Researcher: Our target is a CMP/dCMP-type deaminase domain-containing protein from unclassified Kyanoviridae, possibly just one domain of it. The site is a patch of helices and neighbouring loops, and the design is an 86-residue minibinder.

Target sequence: MATKSPLKKQFLDSAIAVAMASNAPKKMGAILLRRNRIVSSAVNNYNRTHPIQYWAAQNAAMIFNEPQLEKKVYLHSEISALIKAKEDADTIIVCRVGGHGGKELRNSRPCSICSTYIRSCSDVVHVHYSTPNGFLYEYWG

Starting binder: MEELMKIFKRLSPEDQREVLDFMERVAPAEETRASVREAKKLVGKDSKPRLMARMLALNALQSMLARGETEAADEIRALLREKLAQ

The predicted pose of the binder on its target:
Amino acid sequence: MATKSPLKKQFLDSAIAVAMASNAPKKMGAILLRRNRIVSSAVNNYNRTHPIQYWAAQNAAMIFNEPQLEKKVYLHSEISALIKAKEDADTIIVCRVGGHGGKELRNSRPCSICSTYIRSCSDVVHVHYSTPNGFLYEYWG
Amino acid sequence: MEELMKIFKRLSPEDQREVLDFMERVAPAEETRASVREAKKLVGKDSKPRLMARMLALNALQSMLARGETEAADEIRALLREKLAQ
């Protein structure tokens, strides 16, 4: 199901740079592409909410029968990037960085809240995400 | 649920409105009907309003299932599949 990401290094490097710009303890970034052009980018923000993030959390809580998800309303990088986009995207790249230098890749596969929203509400079908061993790709169409 | 939303997203705005009109007629709970009415205001728009419309439609469908309103949900599923087949 997941394979090595075939995206050009420049896009993967851009996702890393976006994630490094996050001021959150768990540094996350997301980039949206349309075909092969960047259409938006965003970082996570634990101090911000948004109605779309709220409703995505409510829907995921119902779908997975996990009521504690209703409380996770802080703005994730994936949903933030989707909200900012001025045009439809077919591809998302999610990245998490950590470690002492702040450059080590960590697992960033979209959580149940963001995956439900991406699959159900967005036009994104190409999902790329970081792992400690590099970026993986999944087709969600 | 994801399968139903894949259908809904691919429908024209006109077909989406017809599905939402039907959802409003068959949904037993006023809270669900209210969400459907808000979604109808946003159908046909682009960017963030379109994403919100889709989110409200998902919420309405999931709420019917959570309340055990399976008869209404099944009718909506049938309508979605009918519109996809056109």
């Amino acid at each position: 199901m997941a394979t090595k990401s075939p995206l050009k290094k420049q896009f993967l490097d851009s996702a890393i740079a976006v994630a490094m710009a996050s001021n959150a303890p768990k540094k996350m970034g997301a980039i949206l592409l349309r075909r092969n052009r960047i259409v938006s980018s965003a970082v996570n923000n634990y101090n911000r909410t948004h109605p779309i993030q709220y409703w995505a959390a409510q829907n995921a809580a119902m779908i997975f029968n996990e009521p504690q998800l209703e409380k996770k309303v802080y703005l994730h990088s994936e949903i933030s990037a989707l909200i900012k986009a001025k045009e439809d995207a077919d591809t998302i790249i999610v990245c998490r960085v950590g470690g002492h230098g702040g450059k080590e890749l960590r697992n960033s596969r979209p959580c149940s809240i963001c995956s439900t929203y991406i699959r159900s509400c967005s036009d994104v079908v190409h999902v790329h995400y970081s792992t400690p061993n590099g970026f993986l790709y999944e087709y969600w169409g | 649920m994801e399968e139903l939303m894949k259908i809904f997203k691919r429908l024209s705005p006109e077909d989406q409105r017809e599905v939402l009109d039907f959802m409003e007629r068959v949904a037993p709970a006023e809270e669900t009907r209210a969400s459907v009415r808000e979604a109808k205001k946003l159908v046909g728009k682009d960017s963030k309003p379109r994403l919100m419309a889709r989110m409200l439609a998902l919420n309405a469908l999931q709420s019917m299932l959570a309340r055990g309103e399976t008869e209404a949900a099944d009718e909506i599923r049938a309508l979605l599949r009918e519109k996809l087949a056109q």

Modeller: Every structure and outcome here comes from computational prediction, with no laboratory measurement. At the start, the binder meets the target through its first and fourth helices. Each step modifies the baseline, meaning the best design so far.

Researcher: What happens with Arg54Tyr, Met55Asn and Ala66Lys in the binder's fourth helix?

Modeller: The modelled interface deteriorates sharply. Arg54 had a salt bridge to target Asp123 and a hydrogen bond to the Cys121 backbone. Met55 lay against target Trp55, Ala56, Tyr117 and Cys121, while Ala66 only grazed target Met62. The variant cannot be placed reliably, so losing charge pairing and hydrophobic packing is only a plausible explanation.

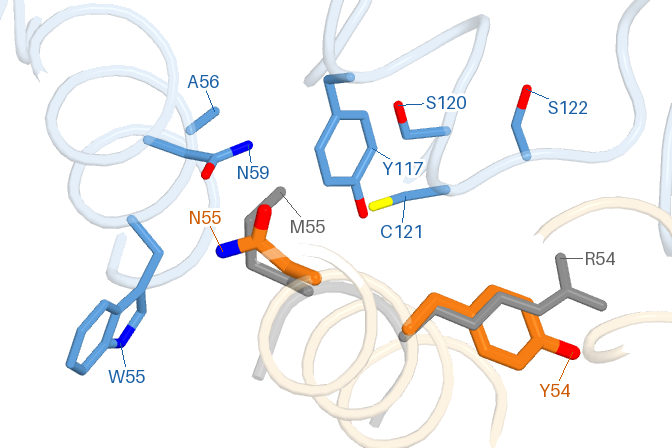
Met55Asn and Arg54Tyr are shown with old side chains gray, new ones orange, and target residues, including Trp55, Tyr117 and Cys121, blue. Throughout, dashed lines are the polar contacts of just the one model drawn; a bond that most other predictions lack is treated as absent in the text.

Researcher: And Met5Ile in the first helix, with Leu51Glu and Arg54Lys in the fourth?

Modeller: A large predicted loss. Met5 rested on target Ser120 and Leu51 on target Leu82, but the new arrangement is too uncertain to describe. A glutamate may be costly beside that nonpolar surface, though this step cannot separate the changes.

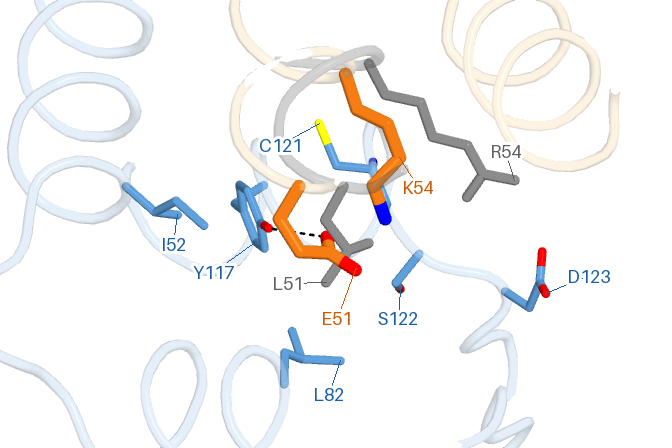
Leu51Glu and Arg54Lys appear with target Leu82, Cys121 and Asp123.

Researcher: What about Leu56Phe, in the fourth helix?

Modeller: The prediction is essentially unchanged, so the baseline stays. Leu56 had no lasting contact. The phenylalanine only brushes target Trp55, while binder Met55 loses touch with target Ala56.

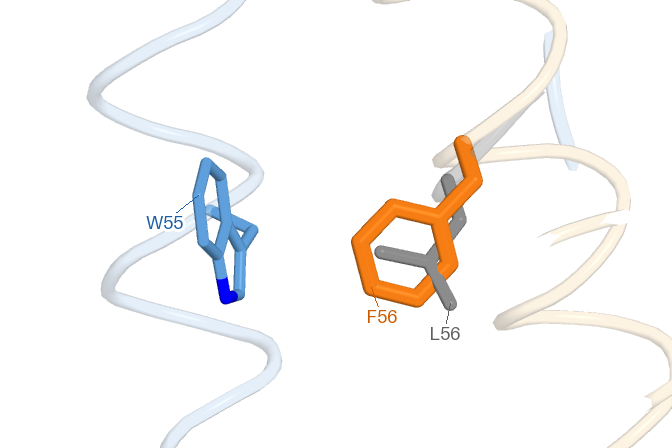
Leu56Phe is drawn beside target Trp55.

Researcher: How do Lys48Gly, Arg54Lys and Leu58Phe fare, all in that helix?

Modeller: They are predicted to destabilize the complex. Lys48 had hydrogen-bonded to target His50, and Leu58 sat against target Asn59 and Ser120. With no dependable placement of the variant, it is unclear whether those positions or Arg54 account for the loss.

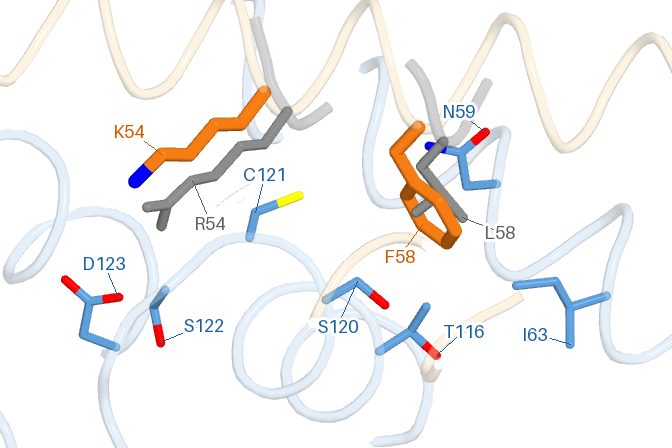
Leu58Phe and Arg54Lys are shown near target Asn59, Ser120 and Asp123.

Researcher: And Gln62Val, further along the helix?

Modeller: The modelled interface improves, and this becomes the baseline. Valine touches the same target residues as glutamine did, Met62 and Ile63. Both are hydrophobic, so a compact nonpolar side chain probably suits them better than a polar amide.

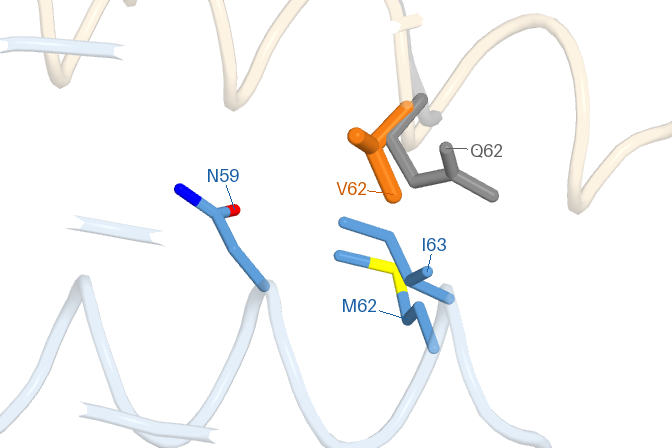
Gln62Val appears with target Asn59, Met62 and Ile63.

Researcher: With Val62 in place, what does Leu58Ile do?

Modeller: That design is far less likely to bind, by the model. Isoleucine keeps the contact with target Ser120 but loses target Asn59, and binder Lys9 stops packing against target Ser120 and Cys121. Isoleucine branches closer to the backbone than leucine, which may alter how both helices settle.

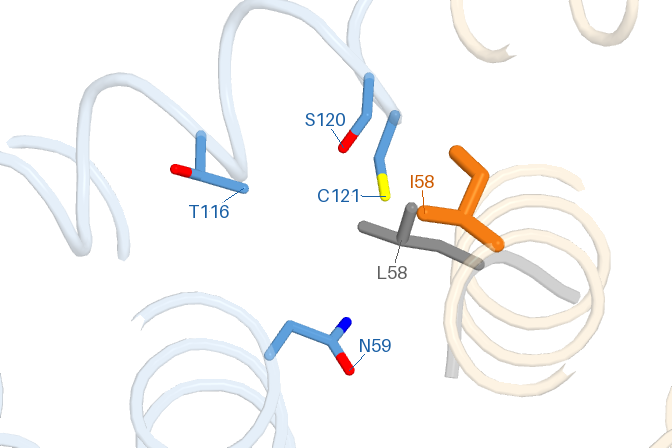
Leu58Ile is shown with target Asn59, Ser120 and Cys121.

Researcher: What about Arg54Lys alone?

Modeller: It brings a large predicted loss, and the binder has no reliable placement. Lysine retains the positive charge, so charge alone seems insufficient. Arginine's longer reach and broad guanidinium group may be what lets it engage target Asp123 and the Cys121 backbone together.

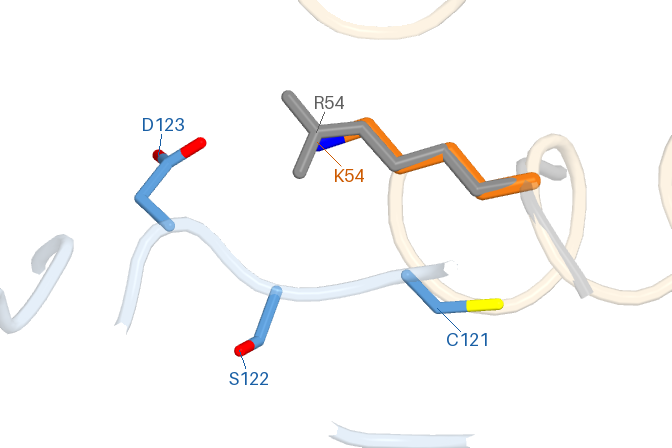
Arg54Lys is drawn with target Cys121, Ser122 and Asp123.

Researcher: Suppose we combine Lys6Met in the first helix with Leu51Met and Asn59Tyr in the fourth.

Modeller: A predicted gain, and all three enter the baseline. Met6 packs against target Gly141, which lysine only skimmed. Position 51 shifts from target Leu82 to Cys121 and Ser122. Tyr59 trades a hydrogen bond to target Asn59 for packing across target Trp55, Asn59 and Met62.

Elsewhere, binder Glu2 gains a salt bridge to target Arg119, and Lys48 bonds to the backbone of target Ile83, although binder Lys9 and Leu58 lose some packing. Broader nonpolar coverage may help, but this step credits no single change.

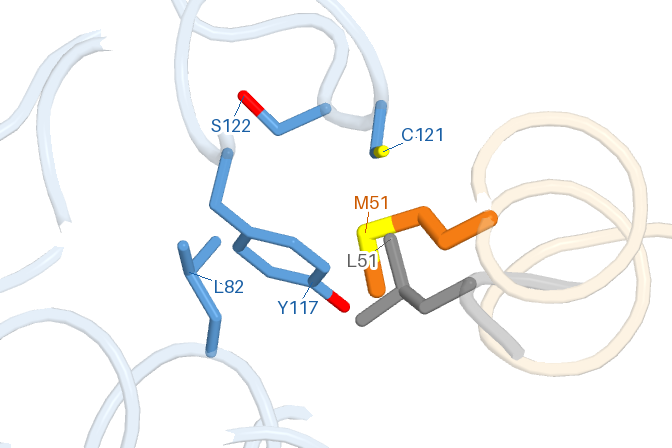
Leu51Met appears among target Leu82, Tyr117, Cys121 and Ser122.

Researcher: What if only position 51 goes back, with Met51Leu?

Modeller: The modelled interface deteriorates greatly, so Met51 stays. Leucine makes only glancing contact with target Leu82, Tyr117, Cys121 and Ser122, and binder Lys48 loses its bond to target Ile83. Methionine therefore matters in this design, perhaps because its flexible, unbranched chain fits where leucine cannot.

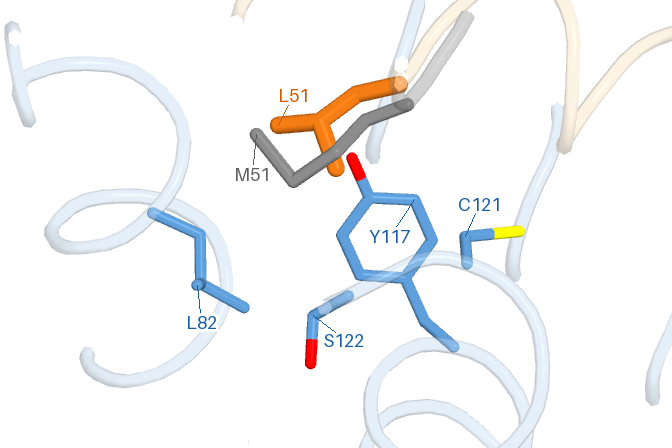
Met51Leu is shown with target Leu82, Tyr117, Cys121 and Ser122.

Researcher: And its neighbour, Arg50Met?

Modeller: By the model, that variant is less likely to bind. Arg50 formed salt bridges with target Asp88 and Asp123, whereas uncharged methionine finds no steady partner. A new hydrogen bond from binder Ser47 to target Asp88 apparently does not compensate.

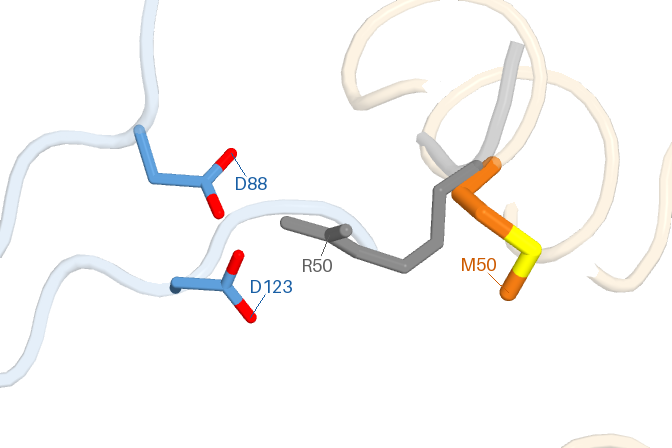
Arg50Met is drawn beside target Asp88 and Asp123.

Researcher: What does Leu56Phe do on the present baseline?

Modeller: Here it is predicted to stabilize the complex, and it is carried forward. The ring now rests against target Trp55, where leucine made no steady contact. Binder Lys48 gains packing with target Ile52 while losing its backbone bond to Ile83, and Met51 reaches target Tyr117. The same change was neutral earlier, so its value seems to depend on the intervening changes, possibly nearby Tyr59.

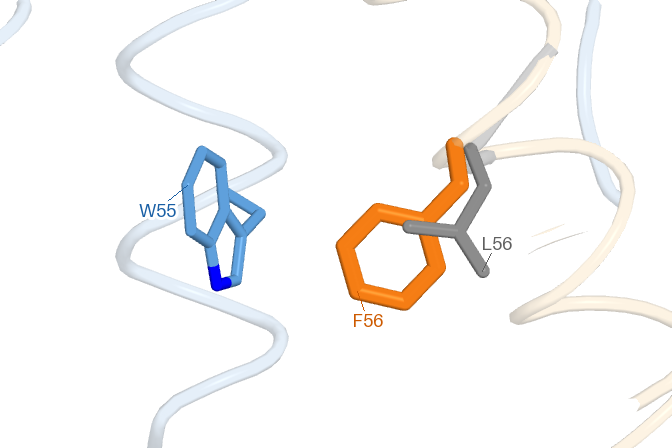
Leu56Phe appears next to target Trp55.

Researcher: How about Met51Leu and Tyr59Arg, plus Glu82Arg in the fifth helix?

Modeller: Together they give a predicted loss. Met51 now spans target Leu82, Tyr117, Cys121 and Ser122, but leucine retains only Ser122. Arg59 keeps target Trp55 while giving up Asn59 and Met62. Binder position 82 has no steady contact either way, so thinner packing at 51 and 59 is the likelier cause.

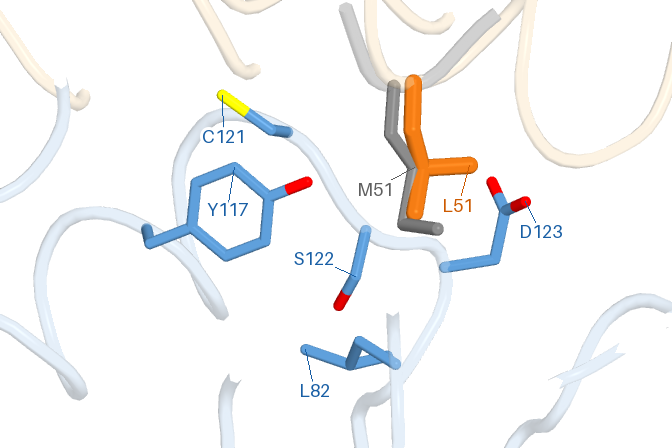
Met51Leu is drawn among target Leu82, Tyr117, Cys121 and Ser122.

Researcher: And Ser47Arg, in the loop before the fourth helix, with Arg54Tyr and Tyr59Arg?

Modeller: The modelled interface deteriorates. Ser47 bonded to the backbone of target Lys86; arginine instead bonds to the backbones of target Leu82, Ala85 and Glu87 and pairs with Asp88. However, Tyr54 keeps only the packing against target Cys121, and Arg59 hardly reaches the target. Those losses appear to outweigh anything the loop adds.

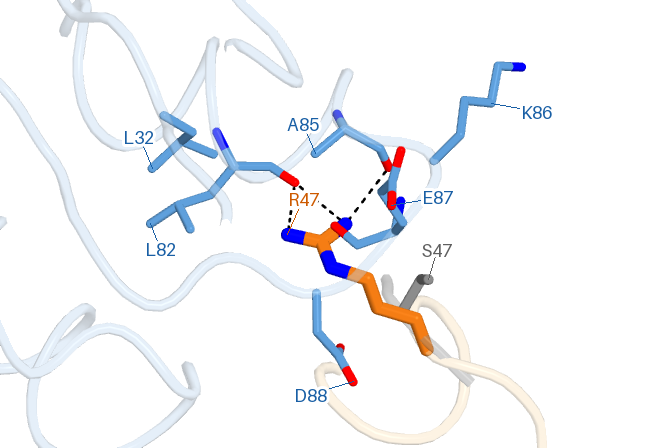
Ser47Arg is shown with target Leu82, Ala85, Lys86, Glu87 and Asp88.

Researcher: What comes of Met51Val, Arg54Tyr and Phe56Met?

Modeller: They are predicted to destabilize the complex severely. The short valine merely grazes target Tyr117 and Cys121, Tyr54 lacks arginine's salt bridge and hydrogen bond, and Met56 loses hold of target Trp55. Any of these could contribute.

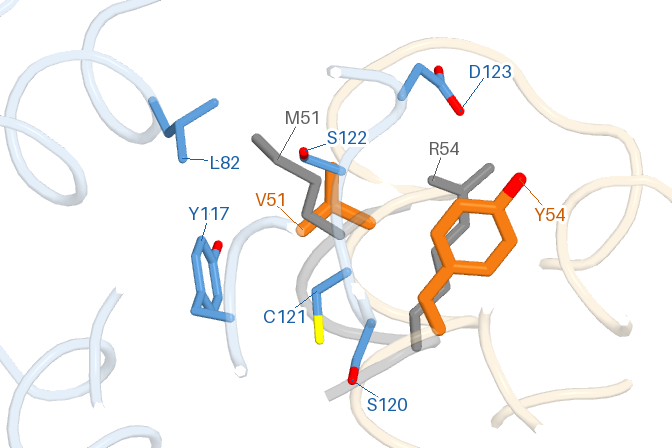
Arg54Tyr and Met51Val appear with target Tyr117, Cys121 and Asp123.

Researcher: What about Arg54Ile by itself?

Modeller: A large predicted loss, with no trustworthy placement. Isoleucine's side chain can neither pair with target Asp123 nor hydrogen-bond to the Cys121 backbone, which supports the inference that arginine's polar interactions matter here.

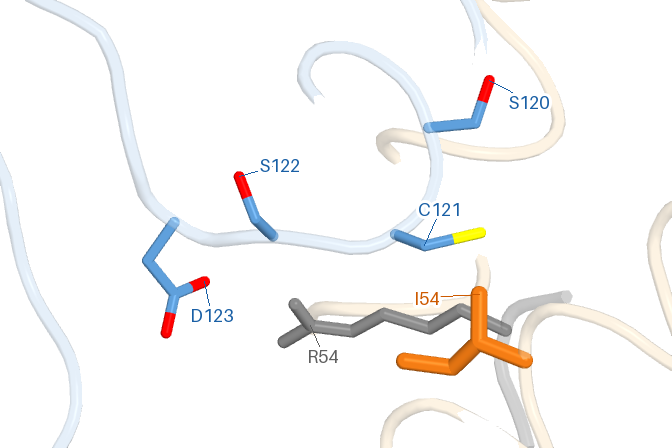
Arg54Ile is drawn near target Cys121, Ser122 and Asp123.

Researcher: And Lys9Gly, in the first helix?

Modeller: The model makes that design much less likely to bind. Lys9 hydrogen-bonded to the backbones of target Arg119 and Ser122 and lay against Ser120. Glycine does none of this, and its flexibility may also weaken the helix.

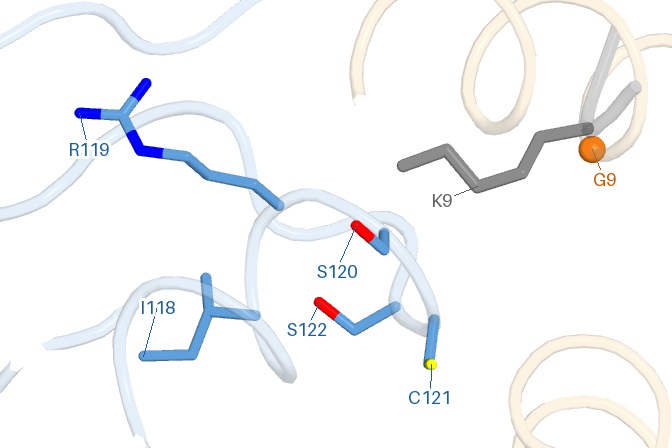
Lys9Gly is shown beside target Arg119, Ser120 and Ser122.

Researcher: What does Ser47Arg do alone?

Modeller: The modelled interface holds about level, so Ser47 stays. Arginine again replaces the bond to target Lys86 with bonds to nearby backbone and a salt bridge to Asp88. Binder Lys48 meanwhile exchanges its packing against target Ile52 and Ile83 for a backbone bond to Ile83. That trade, or the cost of ordering a long side chain, may cancel the added contacts.

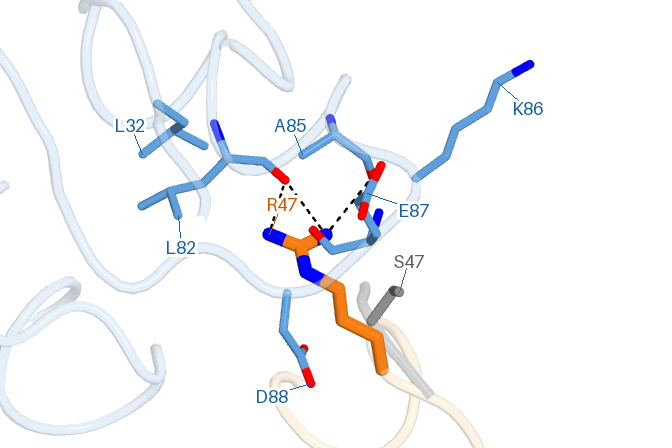
Ser47Arg appears with target Leu82, Ala85, Lys86, Glu87 and Asp88.

Researcher: Which design is best overall?

Modeller: The one carrying Lys6Met, Leu51Met, Leu56Phe, Asn59Tyr and Gln62Val. It shows a large predicted gain over the start, and its interface is modelled with confidence.

Its sequence: MEELMMIFKRLSPEDQREVLDFMERVAPAEETRASVREAKKLVGKDSKPRMMARMFALYALVSMLARGETEAADEIRALLREKLAQ

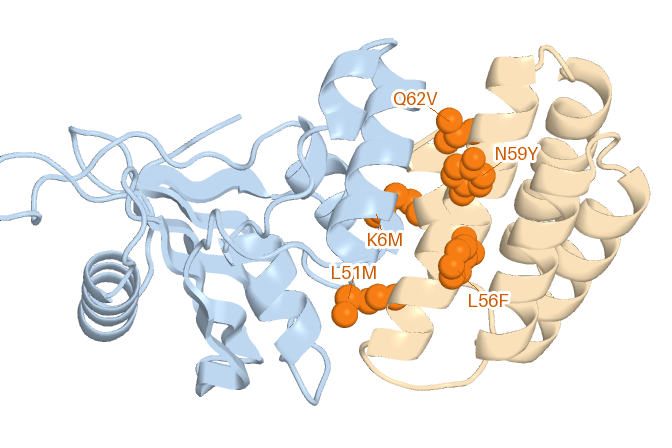
The whole final complex is shown with the target pale blue, the binder pale orange, and side chains that differ from the start as orange spheres.

Researcher: So what does this target want from a binder?

Modeller: The predictions favor specific polar anchors beside a run of nonpolar packing. The binder's anchors are Arg54, for target Asp123 and the Cys121 backbone; Arg50, for target Asp88 and Asp123; and Lys9, for the backbone of target Arg119 and Ser122.

For packing, they favor flexible Met51 by target Tyr117 and Cys121, Leu58 by target Asn59, and small, hydrophobic Val62 against target Met62 and Ile63. Target Trp55 is met by binder Met55 and the aromatic rings of Phe56 and Tyr59, though 55 and 59 are never changed alone, and Phe56 helps only in the later setting.

They argue against replacing Arg54, even with lysine, removing the positive side chains at 9 or 50, or putting branched residues at 51 or isoleucine at 58. Similar-looking side chains are often not interchangeable here, and extra contacts, as at 47, need not bring a predicted gain.